Reading a nanobody interface with Csx3

The target is the bacterial CRISPR-associated protein Csx3: MQNKIEIDLSNIFKTISCTNAKLSDLDQYIDMVLEQAGEGNEITLTGAAPIWLYLKIAHALHGKAKRLLYSAPGQGISDFEVFNHDPN

The starting binder is a nanobody: QVQLQESGGGLVQAGGSLRLSCAVSGSTISNYFVGWYRQAPGKQREFVASINRKGNTRYRDSVKGRFTISRDNAKNTVYLQMNSLKPEDTAVYYCNALNTGRTNMTSNYHYWGQGTQVTVSS

Backbone model:
């Protein structure tokens, strides 16, 4: 049974670090994202956040999420798939 | 509709102890990743401690061994036991709850309390 979960990375780092994402807080960001993502779900990442945070979070989700998408609704592009471990 | 209410702050001498409480209404605390944060005047808010749904805990290095986060599901409350308090621990302490496993998340999936003041005098 797959859930569809949207995670806004700006909300993640602002909760933990206030104004700016800090590399020294990365473990806390990963903990919060992985707890929210669970296992075997479809995860959509969104939000204004640094590229390094997106890369680290996508890497951490690779072993946990069944499917990962990116959404940039204010950019005029459709959501796109980053990976899918269960294409069926 | 989910509301967090912190309590247990106050004035204490260095070396003393306080227990902060974060009571949750409108939902069940066991469904949440819960964290304590603090903010001293003129400083940014900083992480203190967290407890996930499975009960795993994490602490800021400067409080590890002195502070303990715990959860009482029957009372729908998360606690922060603060021992061996130092003047540097003086801050407003906030509880934050993140709804985990929720689909179709809203823009308000983080819930904050209003904070409780902790003042540690020398």
């Amino acid at each position: 049974m797959q859930n569809k979960i949207e995670i806004d990375l700006s909300n993640i780092f602002k909760t933990i670090s206030c104004t700016n994402a800090k590399l020294s807080d990365l473990d806390q960001y990963i903990d919060m994202v992985l707890e929210q993502a669970g296992e075997g779900n479809e995860i959509t990442l969104t939000g204004a956040a640094p590229i390094w945070l997106y890369l680290k979070i996508a890497h951490a989700l690779h072993g946990k999420a069944k499917r990962l998408l990116y959404s940039a609704p204010g950019q005029g592009i459709s959501d796109f798939e980053v990976f899918n471990h269960d294409p069926n | 509709q989910v509301q967090l209410q912190e309590s247990g702050g106050g004035l204490v001498q260095a070396g003393g102890s306080l227990r902060l409480s974060c009571a949750v209404s409108g939902s069940t605390i066991s469904n949440y990743f819960v964290g304590w944060y603090r903010q001293a005047p003129g400083k940014q808010r900083e992480f203190v401690a967290s407890i996930n749904r499975k009960g795993n805990t994490r602490y800021r290095d400067s409080v590890k061994g002195r502070f303990t986060i715990s959860r009482d599901n029957a009372k729908n409350t998360v606690y922060l036991q603060m021992n061996s308090l130092k003047p540097e621990d003086t801050a407003v302490y906030y509880c934050n709850a993140l709804n985990t496993g929720r689909t179709n998340m809203t823009s308000n999936y983080h819930y904050w309390g209003q904070g409780t003041q902790v003042t540690v005098s020398s």

The site centres on two helical stretches of the target, Asn11 to Ile16 and Asp27 to Ala37, with a strand and loops alongside. Initially, binder Phe33 rests on target Asp31, Met32 and Glu35, while the framework meets target Thr15, Ile16 and Cys18. Numbering is sequential along each chain, without an antibody scheme.

All structures and binding effects here are computed, and none is measured. Each trial alters the incumbent, the best binder so far.

Problem: What happens when Phe33, in CDR1, is changed to Trp?

Solution: The modelled interaction gets weaker. Phe lies against target Asp31, Met32 and Glu35, but the Trp variant has no reliable placement. The larger ring may not fit in these surroundings. Phe stays.

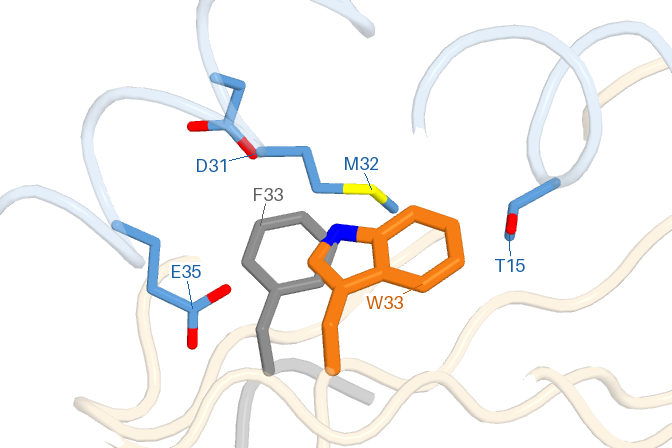
Phe33 to Trp near target Asp31, Met32 and Glu35, with the old side chain gray, the new one orange and target residues blue. Dashes in these pictures mark polar contacts in a single prediction; only those that persist from model to model count as bonds in the text.

Problem: What follows from Asn56 to Arg in CDR2, with Leu98 to Met and Arg102 to Gln in CDR3?

Solution: This set is predicted to strengthen binding and is carried forward. Asn56 had no lasting contact, whereas Arg forms a salt bridge with target Asp31. Met98, like Leu, covers target Met32 and Gln36, and position 102 still only grazes target Ile5. Binder Asn52 loses its hydrogen bond to target Glu35. The new charge pair is a plausible cause, though it is not tested alone.

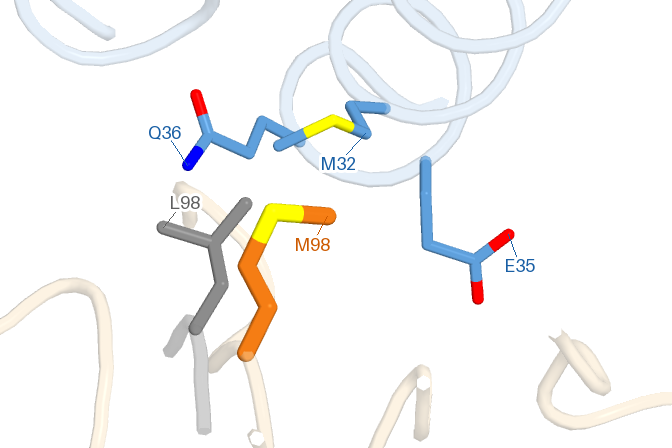
Leu98 to Met beside target Met32, Glu35 and Gln36.

Problem: How does the binder fare with Ser50 to Thr in CDR2, plus Asn104 to Asp and Tyr109 to Glu in CDR3?

Solution: Predicted binding weakens, so the incumbent stands. In it, Ser50 hydrogen-bonds to target Gln28, Asn104 brushes target Lys4, and Tyr109 bonds to the backbone of target Glu6. The variant cannot be placed with confidence. Added negative charge may suit this largely acidic site poorly.

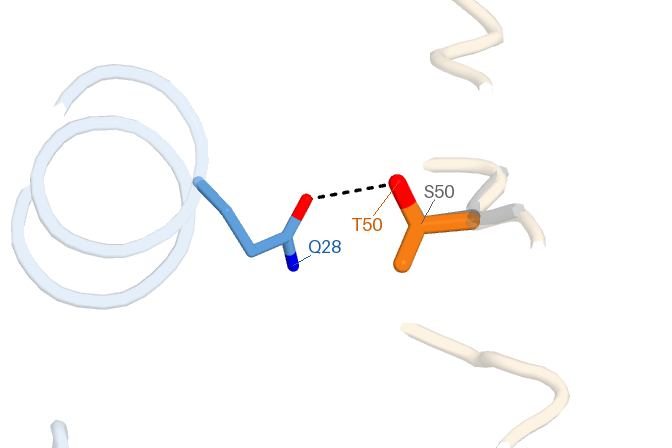
Ser50 to Thr beside target Gln28.

Problem: What if Phe33 to Asn is paired with Thr100 to Ile in CDR3?

Solution: The modelled interaction gets much weaker, and the pair is dropped. No dependable pose emerges. Thr100 only skims target Glu35 and Gln36, so the likelier cost is losing the ring that covers target Met32.

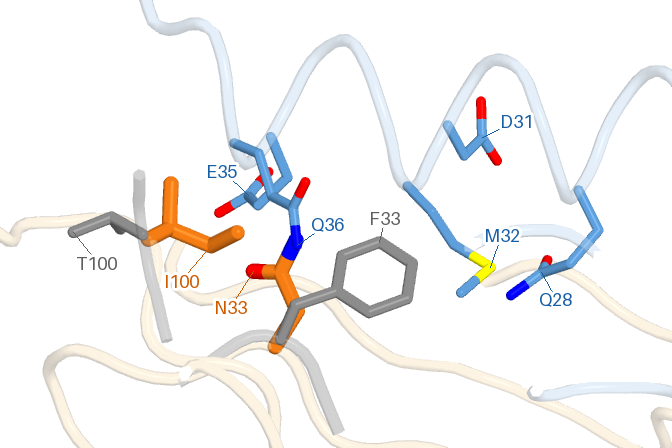
Phe33 to Asn and Thr100 to Ile, overlaid on the earlier pose near target Asp31, Met32, Glu35 and Gln36.

Problem: What does Tyr109 to Ser do alone?

Solution: Predicted binding is about the same, and Tyr is kept. The hydrogen bond to the backbone of target Glu6 disappears, while binder Asn52 and Gly101 gain hydrogen bonds to target Glu35. These changes may offset each other.

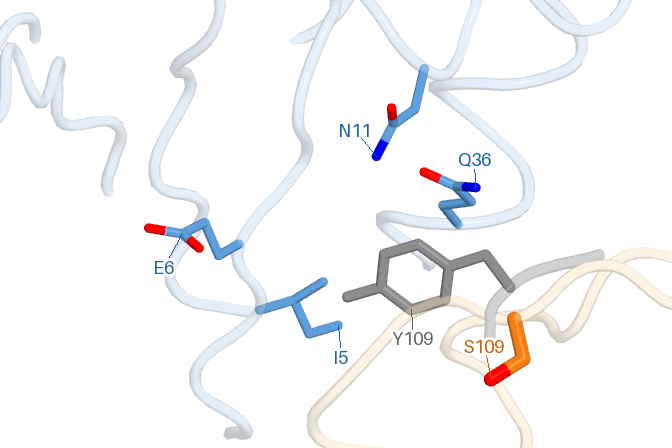
Tyr109 to Ser near target Ile5, Glu6, Asn11 and Gln36.

Problem: What comes of Arg56 to Val and Arg58 to Lys in CDR2, together with Thr100 to Ser and Tyr109 to Leu?

Solution: Together they are predicted to weaken binding, and none is kept. Val56 gives up the salt bridge to target Asp31. Arg58 paired with target Asp27 and Asp31, but Lys reaches only Asp31. Ser100 meets target Glu35, and Leu109 trades its backbone bond for contact with target Gln36. Poorer coverage of the aspartates may outweigh that new packing.

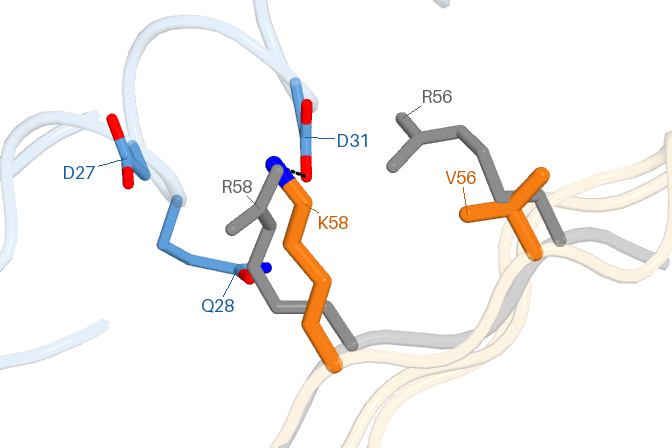
Arg58 to Lys and Arg56 to Val beside target Asp27, Gln28 and Asp31.

Problem: How do Phe33 to Leu and, in CDR3, Asn99 to Tyr turn out?

Solution: A much weaker interaction is predicted, leaving the incumbent in place. The variant's pose is uncertain. Leu is hydrophobic but lacks the flat face that Phe presents to the target helix. Tyr99, replacing a residue that just reaches target Gln36, could also contribute.

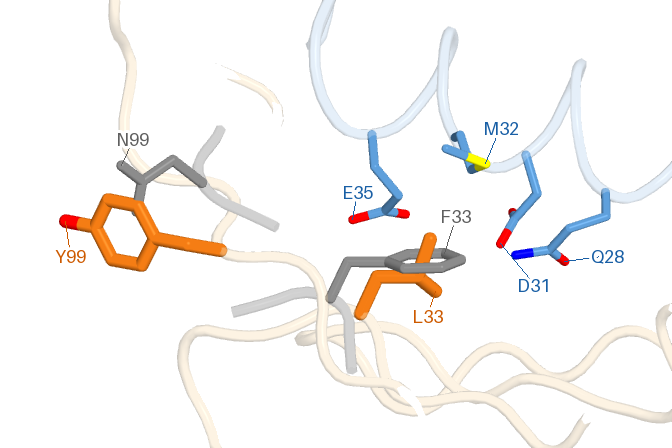
Phe33 to Leu and Asn99 to Tyr, with target Gln28, Asp31, Met32 and Glu35.

Problem: What happens when Ser50 to Thr accompanies Asn104 to Thr and Thr106 to Trp in CDR3?

Solution: The modelled interaction gets weaker, and the set is discarded. Thr50 loses the hydrogen bond to target Gln28, perhaps because its extra methyl misaligns the hydroxyl. Thr104 and Trp106 remain at the fringe of the target strand, and binder Asn52 regains its bond to target Glu35.

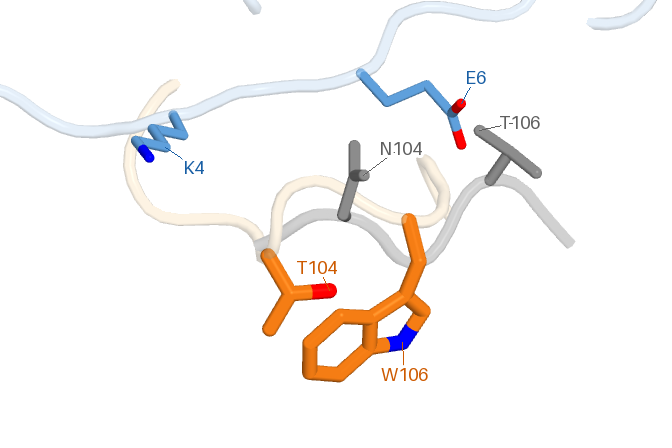
Thr106 to Trp and Asn104 to Thr near target Lys4 and Glu6, with the old binder overlaid on the new pose.

Problem: What does Phe33 to Trp do alongside Arg58 to Tyr?

Solution: The modelled interaction gets much stronger, and this becomes the incumbent. Trp33 keeps the old packing, extends to target Gln28 and hydrogen-bonds to target Glu35. Tyr58 still lies over target Asp27, Gln28 and Asp31, exchanging its salt bridges for a hydrogen bond to Asp31. The pose shifts, bringing framework Tyr37 to target Ile16 and Cys18.

Trp33 alone lowered predicted binding in the starting design. Tyr58, or the substitutions adopted since, may allow a pose that accommodates it.

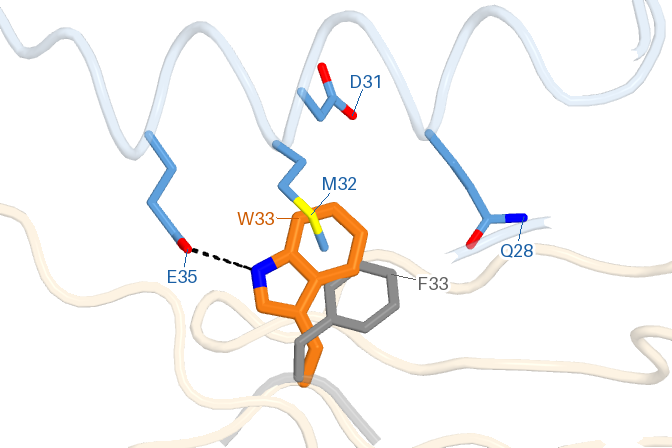
Phe33 to Trp beside target Gln28, Asp31, Met32 and Glu35, with the old binder overlaid on the new pose.

Problem: What results from Trp33 to Lys, Arg53 to His in CDR2 and Met105 to His in CDR3?

Solution: These are predicted to weaken binding greatly and are rejected. The model finds no convincing arrangement. Lys offers charge to an acidic patch but cannot reproduce the broad packing of Trp, and the mostly neutral His53 is a poor replacement for the salt bridge to target Glu35. Met105 had only marginal contacts to lose.

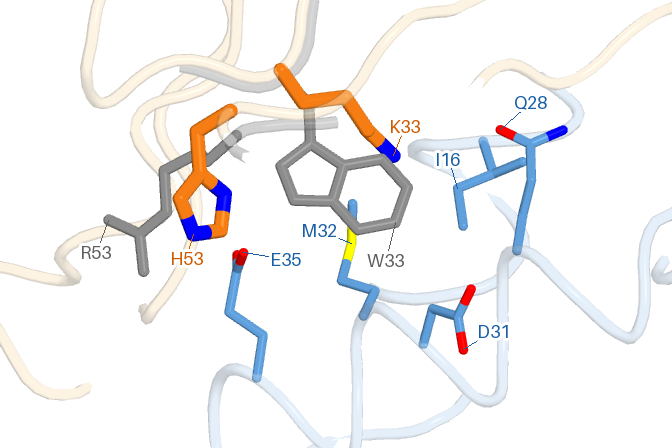
Trp33 to Lys and Arg53 to His, overlaid on the earlier pose near target Asp31, Met32 and Glu35.

Problem: What is the effect of Ser107 to Thr in CDR3?

Solution: The modelled interaction is essentially unchanged, so Ser remains. Neither side chain holds a contact with the target in this pose.

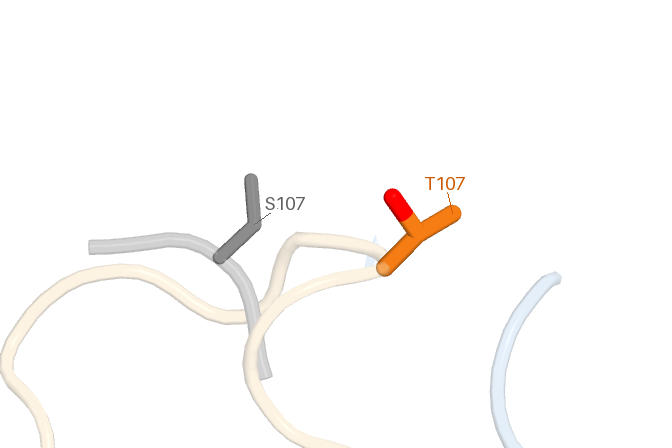
Ser107 to Thr, with no target residue near enough to draw.

Problem: What if Trp33 to Tyr and Met105 to Trp join two reversions, Tyr58 to Arg and Met98 to Leu?

Solution: Predicted binding becomes much weaker, and the incumbent holds. Tyr33 covers the same target residues but hydrogen-bonds to Gln28 and Asp31 instead of Glu35. Arg58 retains only target Asp31, Leu98 leaves target Thr15 for Gln36, and Trp105 grazes target Lys4. The pose moves, and binder Arg56 loses target Asp27. Breaking up the Trp33 and Tyr58 combination is one plausible explanation.

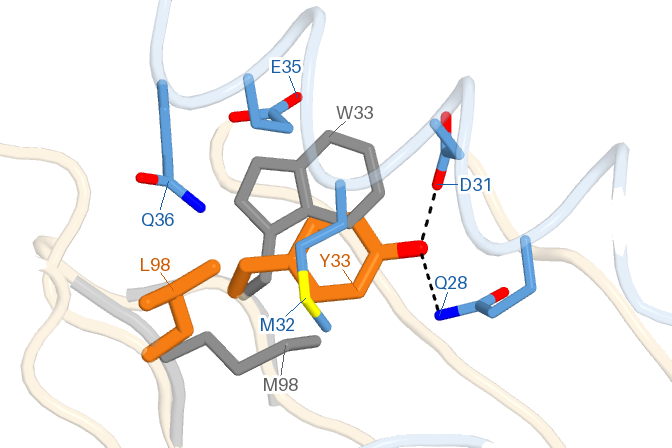
Trp33 to Tyr and Met98 to Leu near target Gln28, Asp31, Met32, Glu35 and Gln36.

Problem: What does Trp33 to Asn do by itself?

Solution: It is predicted to weaken binding sharply, so Trp stays. The variant has no trustworthy pose. Asn can hydrogen-bond but is too small to span target Gln28 to Glu35, suggesting that the ring's packing is central.

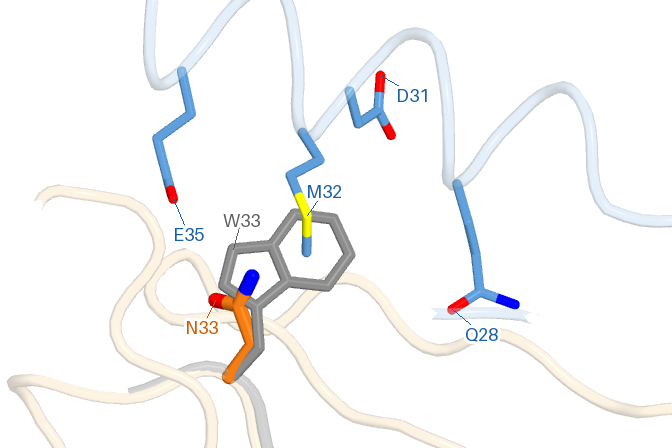
Trp33 to Asn, overlaid on the earlier pose beside target Gln28, Asp31, Met32 and Glu35.

Problem: How does CDR2 respond to Asn52 to Ser, Arg53 to His and Arg56 to Thr?

Solution: The modelled interaction gets far weaker, and all three are set aside. Ser52 and His53 hydrogen-bond to target Glu35, but the salt bridges from Arg53 to Glu35 and from Arg56 to target Asp27 and Asp31 vanish. The pose shifts, and binder Trp33 loses its hydrogen bond. Neutral groups seem unable to replace these positive charges.

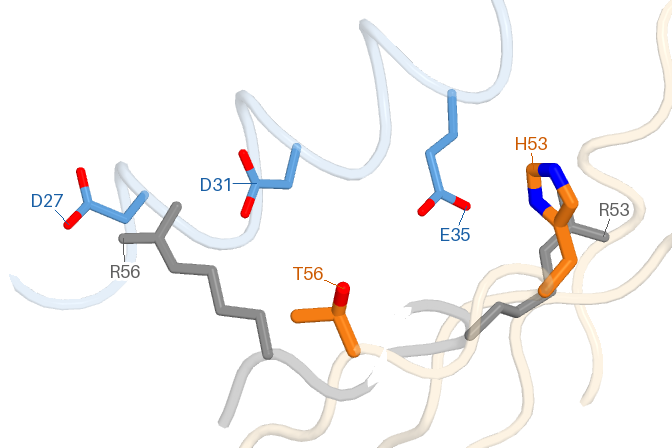
Arg53 to His and Arg56 to Thr beside target Asp27, Asp31 and Glu35.

Problem: What follows from Ile29 to Leu in CDR1, with Asn99 to Phe, Met105 to Trp and Ser107 to Thr?

Solution: The set is predicted to strengthen binding and becomes the incumbent. In a shifted pose, Trp105 lies against target Lys4, their backbones hydrogen-bonding, and Thr107 bonds to target Glu6. Phe99 brushes target Gln36, Leu29 stays clear, and binder Trp33 loses its bond to target Glu35. Engaging the target strand probably helps. Thr107 made no predicted difference alone, so its new contact appears to depend on its companions.

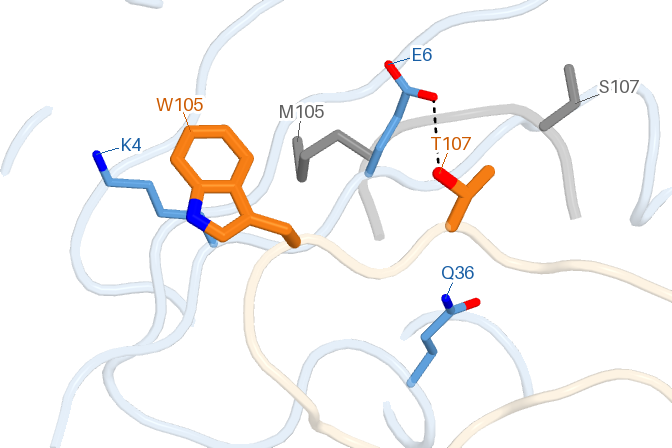
Met105 to Trp and Ser107 to Thr near target Lys4, Glu6 and Gln36, with the old binder overlaid on the new pose.

Problem: What about Asn52 to Ser on its own?

Solution: The modelled interaction gets stronger, and Ser is adopted. Asn pressed against target Glu35, which Ser scarcely reaches. Elsewhere, binder Met98 gains target Ile12, and CDR3 gains some strand contacts while losing others. The smaller residue may let its neighbours settle, but the contacts offer no clear explanation.

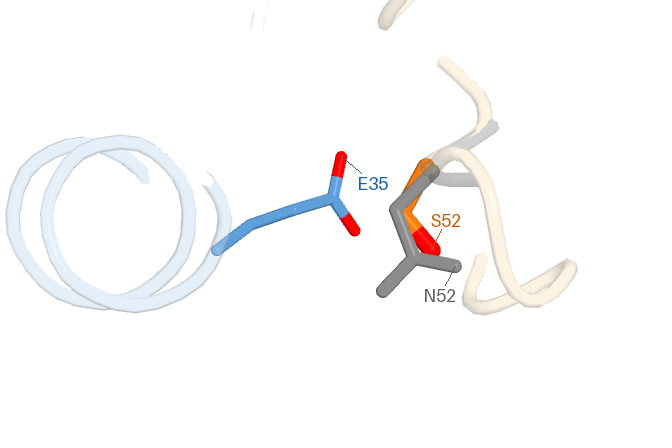
Asn52 to Ser beside target Glu35.

Problem: What happens with Trp33 to Tyr, plus Gln102 to Gly and His110 to Ser in CDR3?

Solution: Predicted binding weakens greatly, and the incumbent is retained. Tyr33 no longer covers target Glu35. Gly102 loses everything Gln held, including packing against target Ile5, Gln36 and Ala37. Ser110 gives up contact with target Asn11 and the hydrogen bond to target Thr15. Each side chain shrinks, and any of the losses could matter.

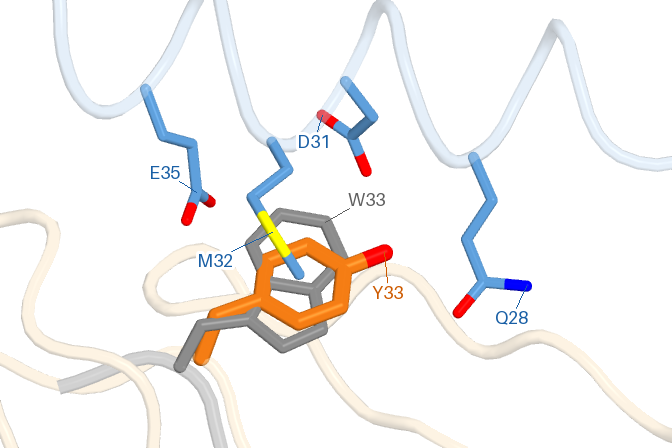
Trp33 to Tyr beside target Gln28, Asp31, Met32 and Glu35.

Problem: What do Arg56 to Met and Asn104 to Trp do together?

Solution: They are predicted to weaken binding and are not kept. Met is long but uncharged, so the salt bridge to target Asp31 is lost. Trp104 bonds through its backbone to target Asn3 and Lys4 but lacks the packing of Asn against Asn3. The missing charge fits the earlier results at position 56, though Trp104 may share responsibility.

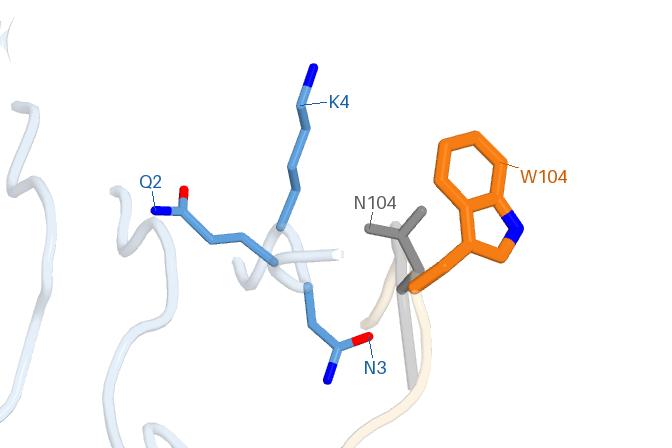
Asn104 to Trp near target Gln2, Asn3 and Lys4.

Problem: What is the effect of Ser50 to Trp?

Solution: The modelled interaction gets much weaker, so Ser stays. Ser hydrogen-bonds to target Gln28, whereas the Trp variant settles into no reliable pose. Together with the Thr variants, this suggests there is little spare room here.

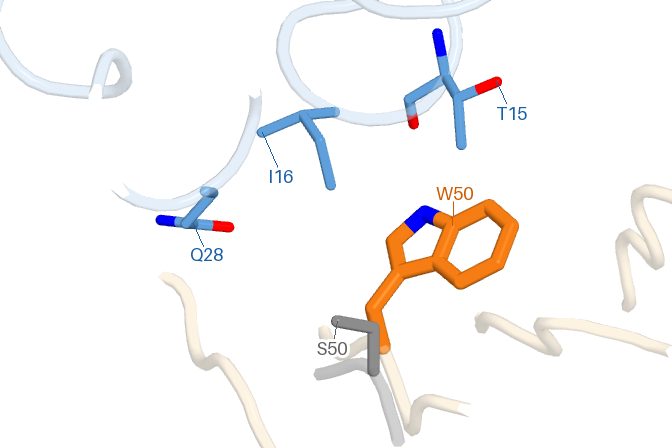
Ser50 to Trp near target Thr15, Ile16 and Gln28.

The best design overall is the incumbent produced by the lone Asn52 to Ser substitution, and it is predicted to bind far more strongly than the start: QVQLQESGGGLVQAGGSLRLSCAVSGSTLSNYWVGWYRQAPGKQREFVASISRKGRTYYRDSVKGRFTISRDNAKNTVYLQMNSLKPEDTAVYYCNAMFTGQTNWTTNYHYWGQGTQVTVSS

It carries Leu29, Trp33, Ser52, Arg56, Tyr58, Met98, Phe99, Gln102, Trp105 and Thr107, and its interface is modelled with confidence.

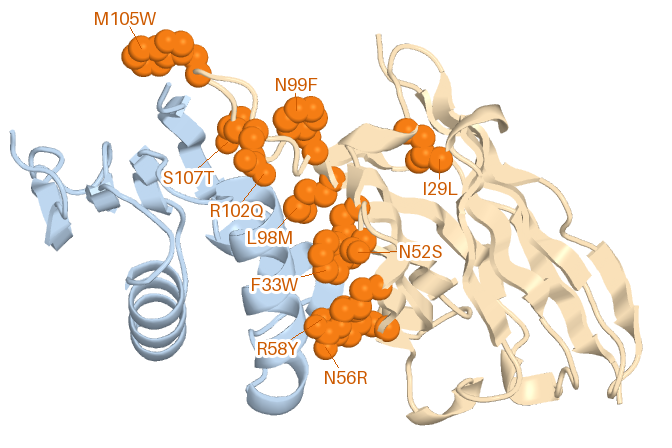
The final complex, with the target pale blue, the binder pale orange and side chains that differ from the start as orange spheres.

For this target, the predictions favor a broad aromatic ring at binder position 33 over target Gln28, Asp31, Met32 and Glu35, ideally Trp accompanied by Tyr58. They favor Arg53 and Arg56 facing target Glu35 and Asp31, and small Ser residues at 50 and 52. In CDR3, the favored design places Met98 against target Ile12 and Met32, Gln102 against target Ile5 and Gln36, binder residues 104 to 108 along the target strand, and His110 at target Thr15. Much of this evidence comes from grouped substitutions. The predictions argue against non-aromatic residues at 33, bulk at 50, removing either arginine's charge, and shrinking 102 and 110 together.